# Nanobody mutations against an HTH HARE-type domain-containing protein

The target is an HTH HARE-type domain-containing protein.

Target sequence: MLVKGQYMTWNRQKSDLEAMMVKVLKKKKKALSLGEVVSAIQKMEPAAFSGKTPTNSLYSIVYRREKRRVENGKQPLFSIEKERNAALYSLNPKCKEIP

Starting nanobody, numbered sequentially along the chain: DVQLVESGGGLVQPGGSLRLSCAASGFTFSFYSMGWFRQAPGKEREFIGGINGFGSSTYYAVSVKGRFTISRDNSKNTLYLQMNSLRPEDTAVYYCAAYDPFATWRRSNVDYWGQGTLVTVSS

All structures and effects on binding are computed by a model rather than measured.

## Trial 1

Does Ser56Gln/Ala103Thr impair binding of this nanobody to the target?

Prediction: No, it improves modelled binding. Binder Thr103 keeps alanine's backbone hydrogen bond to target Lys82, adds another bond to that lysine and packs against target Tyr59. Binder Ser56 only grazes target Ser79, and glutamine finds no lasting partner. Threonine seems the likelier contributor, though neither mutation is tested alone. This variant becomes the working design.

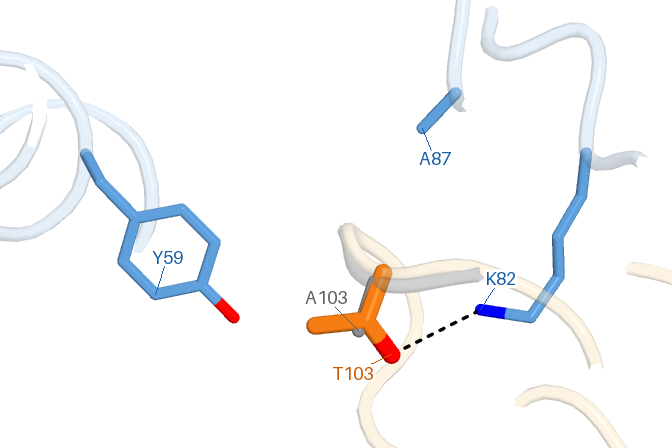
Ala103Thr near target Tyr59, Lys82 and Ala87, with the old side chain gray, the new one orange and target residues blue. The close-ups each come from a single predicted structure, whose polar contacts are dashed; some don't hold up in repeat predictions, and the text doesn't count them.

## Trial 2

Ser30Gly/Thr104Ser would impair recognition of the target. True?

Prediction: Not true; computed recognition stays about steady. Like threonine, binder Ser104 hydrogen-bonds to the backbone of target Arg84 and lies against Asn85 and Ala86, suggesting that a small hydroxyl side chain suffices. Binder Gly30 gives up only a faint contact with target Val70. Neither mutation is kept.

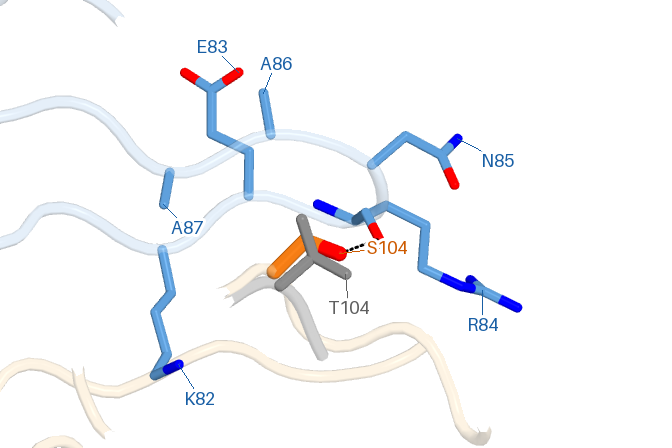
Thr104Ser beside the target stretch from Lys82 to Ala87.

## Trial 3

Which direction does binding move with Phe102Trp/Arg106Ser?

Prediction: Sharply downward in the model. Binder Phe102 nestles among target Tyr59, Val62, Tyr63, Glu66, Ile80 and Tyr89, where a helix meets strands, while binder Arg106 hydrogen-bonds to target Asn85. The variant cannot be placed reliably, so its contacts are unknown. Tryptophan may be too bulky for this largely hydrophobic site, but the pair does not separate the causes. The working design stands.

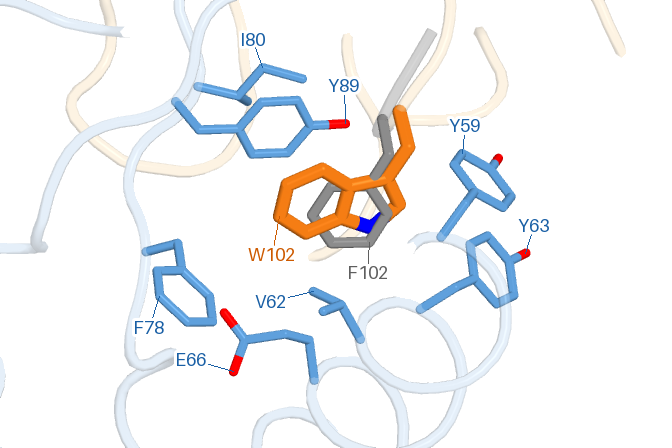
Phe102Trp among target Tyr59, Val62, Tyr63, Glu66, Phe78, Ile80 and Tyr89.

## Trial 4

Does Tyr59Glu/Trp105Arg in the binder impair binding?

Prediction: Yes, binding is expected to suffer greatly, and no dependable bound structure emerges. Beforehand, the binder's Tyr59 rests on target Glu83 and Arg84, and its Trp105 covers target Lys82 and Glu83 while hydrogen-bonding to their backbone. Replacing both rings with flexible, charged side chains probably removes the broad surface supporting this stretch. Both mutations are dropped.

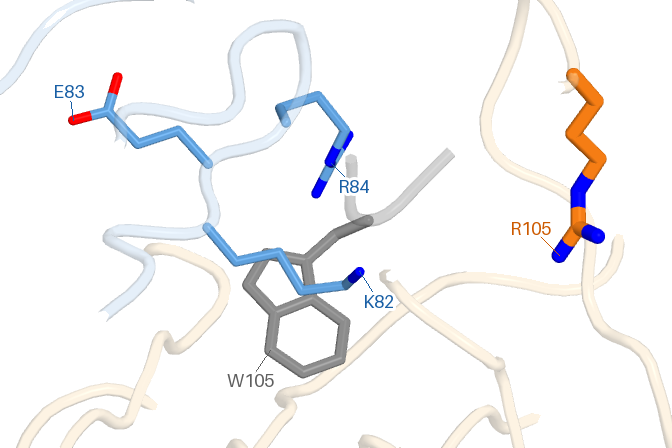
Trp105Arg, overlaid on the earlier pose, beside target Lys82, Glu83 and Arg84.

## Trial 5

Phe102Leu would impair recognition of the target. True?

Prediction: Not true; modelled recognition improves. Binder Leu102 loses phenylalanine's contact with target Glu66 but retains the other packing partners and the backbone hydrogen bond to target Tyr89. Elsewhere, binder Thr28 gains a hydrogen bond to target Glu71, binder Phe54 reaches target Ile80, and binder Asp100 replaces Thr103 in packing against target Tyr59. A smaller hydrophobic side chain may let the surrounding loops settle more favorably. Leu102 joins the working design.

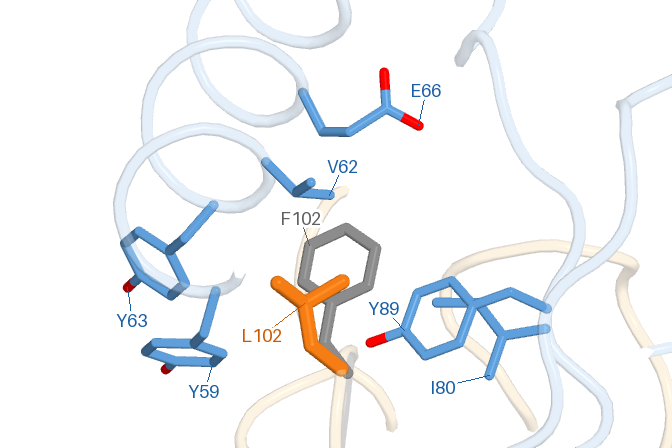
Phe102Leu among target Tyr59, Val62, Tyr63, Glu66, Ile80 and Tyr89.

## Trial 6

Which direction does binding move with Ser30Glu?

Prediction: Downward, as computed. Binder Ser30 hardly meets target Val70, whereas glutamate presses against it, and binder Phe54 loses contact with target Ile80. Bringing a charged side chain against a nonpolar valine may cost more in lost hydration than the packing returns. Serine stays.

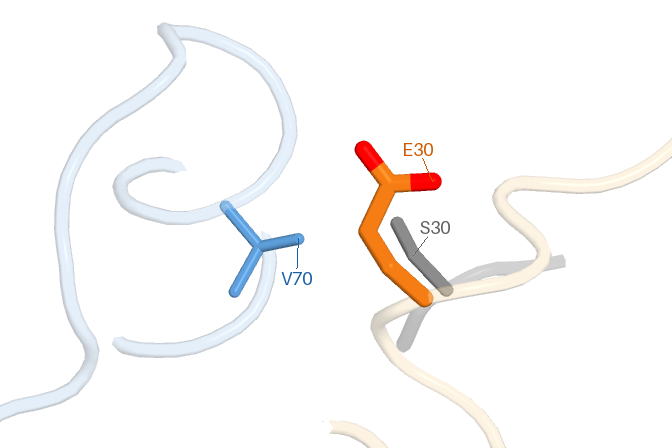
Ser30Glu next to target Val70.

## Trial 7

Does Asp100Glu impair binding to the target?

Prediction: Yes, predicted binding is severely impaired. Binder Asp100 packs against and hydrogen-bonds to target Tyr59, while its backbone bonds to target Lys82. Glutamate retains only the hydrogen bond to the tyrosine. Binder Pro101 and Thr103 gain packing, but binder Phe54 and Tyr99 part from target Ile80 and Lys82, respectively. Since the charge is unchanged, the extra methylene probably shifts the CDR3 loop. Aspartate is retained.

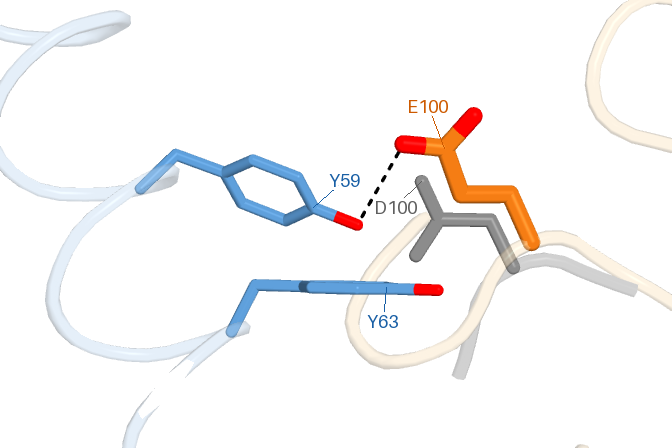
Asp100Glu with target Tyr59 and Tyr63.

## Trial 8

Thr104Gln would impair recognition of the target. True?

Prediction: True, computed recognition is much poorer. Binder Gln104 still lies against target Arg84, Asn85 and Ala86, but lacks threonine's hydrogen bond to the Arg84 backbone. Binder Phe54 and Tyr99 again lose their contacts with target Ile80 and Lys82. Serine preserves the bond in Trial 2, so this target loop appears to need a hydroxyl close to the binder's main chain. The working design keeps threonine.

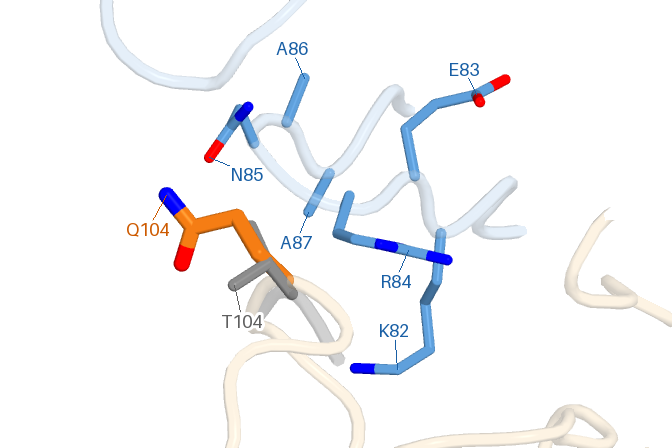
Thr104Gln beside the target stretch from Lys82 to Ala87.

## Trial 9

Which direction does binding move with Leu102Trp/Thr103Ile?

Prediction: Steeply downward in the model, which finds no trustworthy arrangement of the complex. In the working design, binder Leu102 occupies the hydrophobic site around target Val62 and Ile80, and the backbone of binder Thr103 bonds to target Lys82. Trp102 also features in Trial 3, making crowding a plausible cause, although it never appears alone and isoleucine may contribute. The pair is set aside.

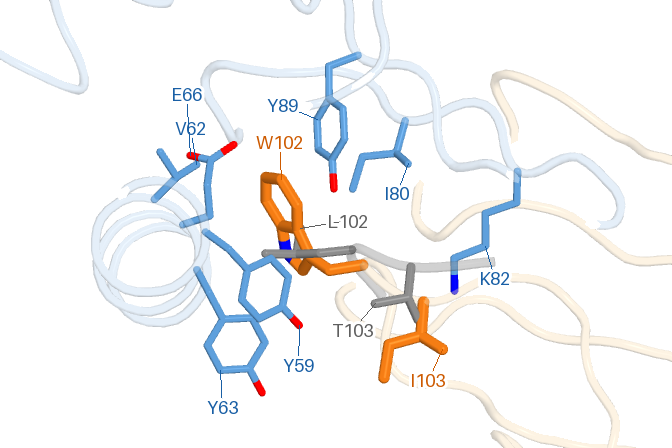
Leu102Trp/Thr103Ile among target Tyr59, Val62, Tyr63, Ile80, Lys82 and Tyr89.

## Trial 10

Does Phe31His/Thr103Trp impair binding?

Prediction: Yes, a large loss of binding is expected, and the variant's placement is uncertain. Binder Phe31 lies along the target helix at Tyr63, Glu66, Lys67 and Val70. The smaller, more polar histidine may cover that surface poorly, while tryptophan could disturb the backbone bond from binder position 103 to target Lys82. Either could be responsible, and neither is carried forward.

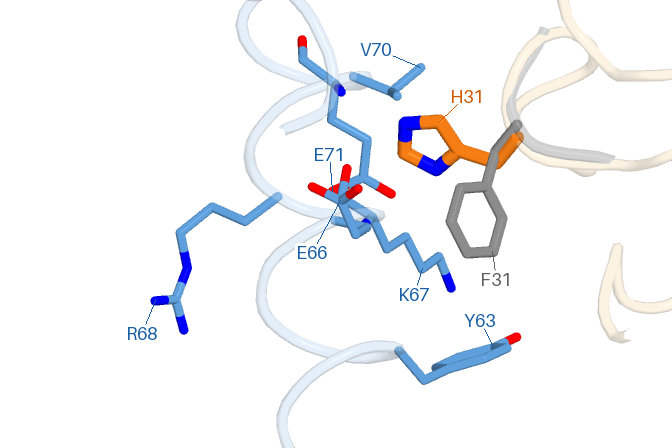
Phe31His, overlaid on the earlier pose, near target Tyr63, Glu66, Lys67 and Val70.

## Trial 11

Phe54Tyr would impair recognition of the target. True?

Prediction: Not true; modelled recognition is about the same. Binder Phe54 contacts target Pro76 and Ile80, whereas tyrosine contacts target Val70 and Pro76 and hydrogen-bonds to the Lys74 backbone. Meanwhile, the hydrogen bonds from binder Thr28 to target Glu71 and from binder Asn52 to the target Ile80 backbone disappear. Gains and losses seem to cancel, and phenylalanine remains.

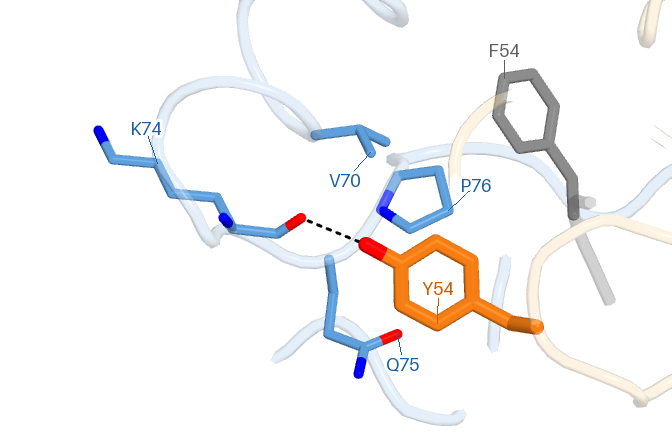
Phe54Tyr, with the old binder overlaid on the new pose, near target Val70, Lys74, Gln75 and Pro76.

## Trial 12

Which direction does binding move with Ser30Asp/Phe31Asn?

Prediction: Far downward, as computed, with no reliable structure to inspect. Asparagine probably cannot replace the broad face that binder Phe31 presents to the target helix. Aspartate also puts a charge where binder Ser30 skims target Val70, echoing Trial 6, so both mutations may contribute. The working design is unchanged.

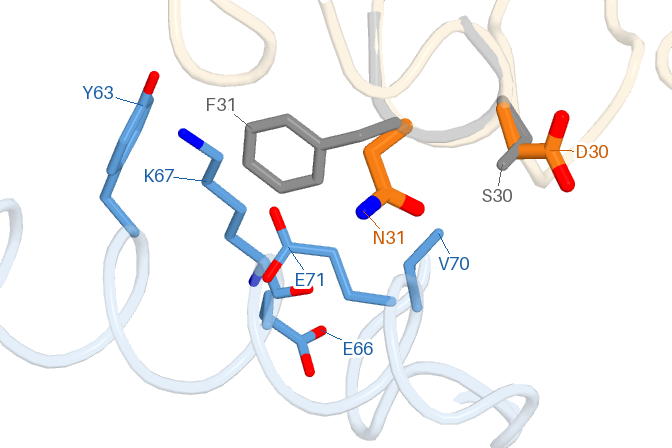
Ser30Asp/Phe31Asn, overlaid on the earlier pose, near target Tyr63, Glu66, Lys67, Val70 and Glu71.

## Trial 13

Does Arg106Asp impair binding to the target?

Prediction: No; predicted binding is left essentially intact. Binder Arg106 hydrogen-bonds to target Asn85, while aspartate merely brushes target Arg84. Tolerance of both a lost bond and a reversed charge suggests a peripheral position, and points further toward Trp102 as the difficulty in Trial 3. With no clear gain, arginine stays.

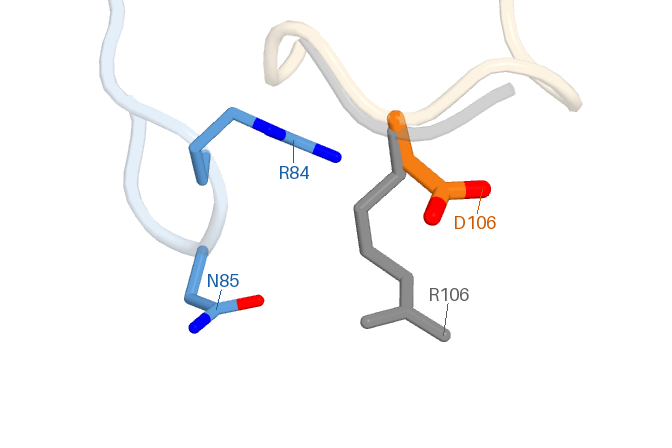
Arg106Asp beside target Arg84 and Asn85.

## Trial 14

Pro101Ala/Trp105Phe would impair recognition of the target. True?

Prediction: True, modelled recognition falls greatly, and the new contacts cannot be assigned. Binder Trp105 spans target Lys82, Glu83 and Arg84; phenylalanine is smaller and lacks the ring NH that can bond to the Lys82 backbone. Binder Pro101 makes only glancing contact with target Tyr63, Ile80 and Lys82, but its rigidity may shape CDR3. The effects cannot be separated, and both mutations are discarded.

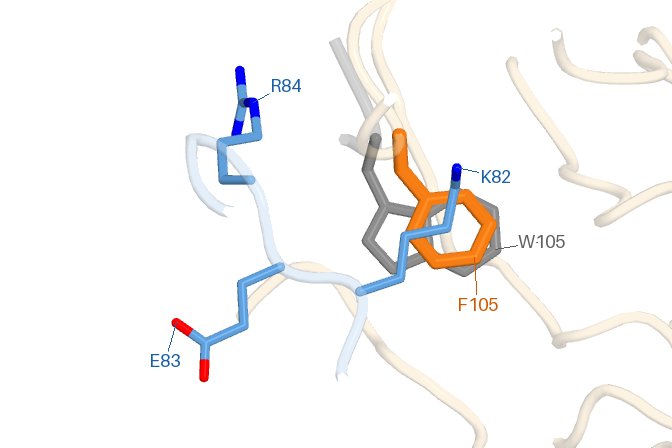
Trp105Phe, overlaid on the earlier pose, beside target Lys82, Glu83 and Arg84.

## Trial 15

Which direction does binding move with Thr28Ile/Pro101Gly?

Prediction: Strongly downward in the model, which leaves the binder's placement unresolved. Binder Thr28 touches and hydrogen-bonds to target Glu71, and isoleucine has no hydroxyl to offer that carboxylate. Glycine in place of binder Pro101 may loosen CDR3. Trial 14 also removes this proline, which suggests a structural role without proving one. Neither mutation is adopted.

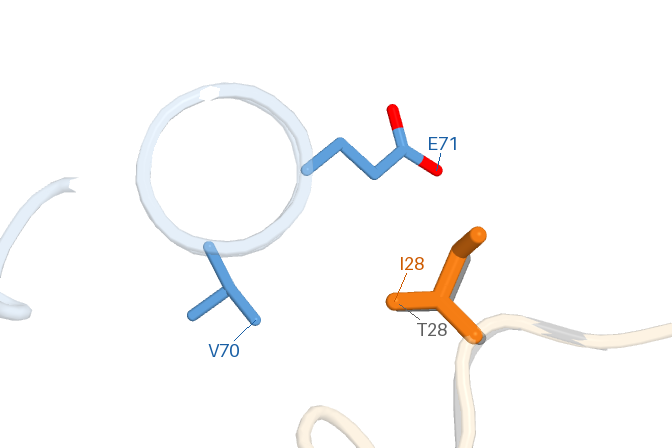
Thr28Ile, overlaid on the earlier pose, near target Val70 and Glu71.

## Trial 16

Does Tyr32Val/Ser33Tyr impair binding?

Prediction: Yes, computed binding is much weaker, and no credible complex results. Binder Tyr32 hydrogen-bonds to target Tyr63, which a valine side chain cannot do. Binder Ser33 already sits against target Lys82, so a tyrosine ring may not fit there. The lost bond, crowding or both could explain the result. The working design stays as it is.

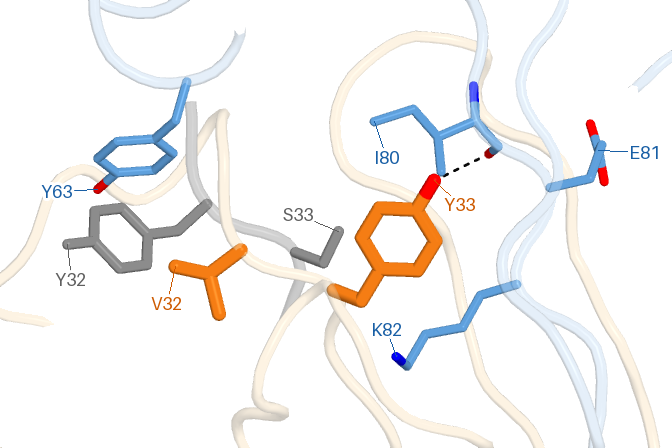
Tyr32Val/Ser33Tyr near target Tyr63, Ile80, Glu81 and Lys82.

## Trial 17

Thr103Leu would impair recognition of the target. True?

Prediction: Not true; recognition is expected to improve. In the working design, binder Thr103 offers only a backbone hydrogen bond to target Lys82. Leucine keeps it and adds packing against target Tyr59, although binder Tyr99 loses contact with target Lys82. The longer nonpolar side chain probably reaches the tyrosine ring more easily. Leu103 enters the working design.

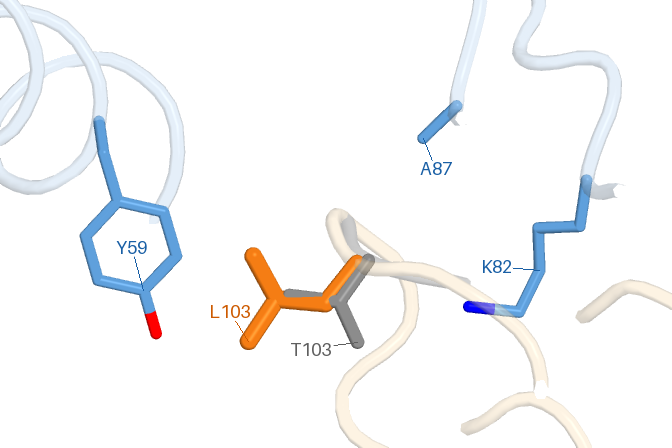
Thr103Leu near target Tyr59, Lys82 and Ala87.

## What this target wants from a binder

The best design overall carries Ser56Gln/Phe102Leu/Ala103Leu relative to the start. It is predicted to bind far better, with a confidently modelled interface.

Final sequence: DVQLVESGGGLVQPGGSLRLSCAASGFTFSFYSMGWFRQAPGKEREFIGGINGFGQSTYYAVSVKGRFTISRDNSKNTLYLQMNSLRPEDTAVYYCAAYDPLLTWRRSNVDYWGQGTLVTVSS

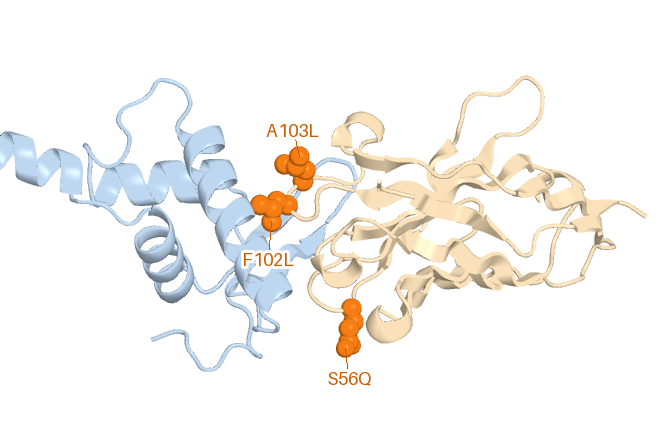
The final complex, with the target pale blue, the binder pale orange and side chains that differ from the start as orange spheres.

The predictions favor an interface centered on the binder's CDR3. At position 102, leucine suits the hydrophobic site between the target's helix and strands better than phenylalanine, and another leucine at 103 reaches target Tyr59. Binder positions 100 and 104 favor short polar side chains: aspartate for target Tyr59, and threonine or probably serine for the backbone of target Arg84.

Paired mutations suggest, less firmly, keeping binder Phe31 against the target helix and the rings of binder Tyr59 and Trp105 along the target's Lys82 to Arg84 stretch. Similar evidence supports the binder's rigid Pro101, small Ser33 and hydrogen-bonding Thr28 and Tyr32. Binder position 54 accepts phenylalanine or tyrosine, 106 tolerates a charge reversal, and Gln56 has no demonstrated benefit of its own.

In the binder, the predictions argue against lengthening the side chains at 100 or 104, placing an acidic residue at 30 and, probably, putting tryptophan at 102. They favor compact hydrophobic packing that preserves the hydrogen bonds along target Lys82 to Arg84.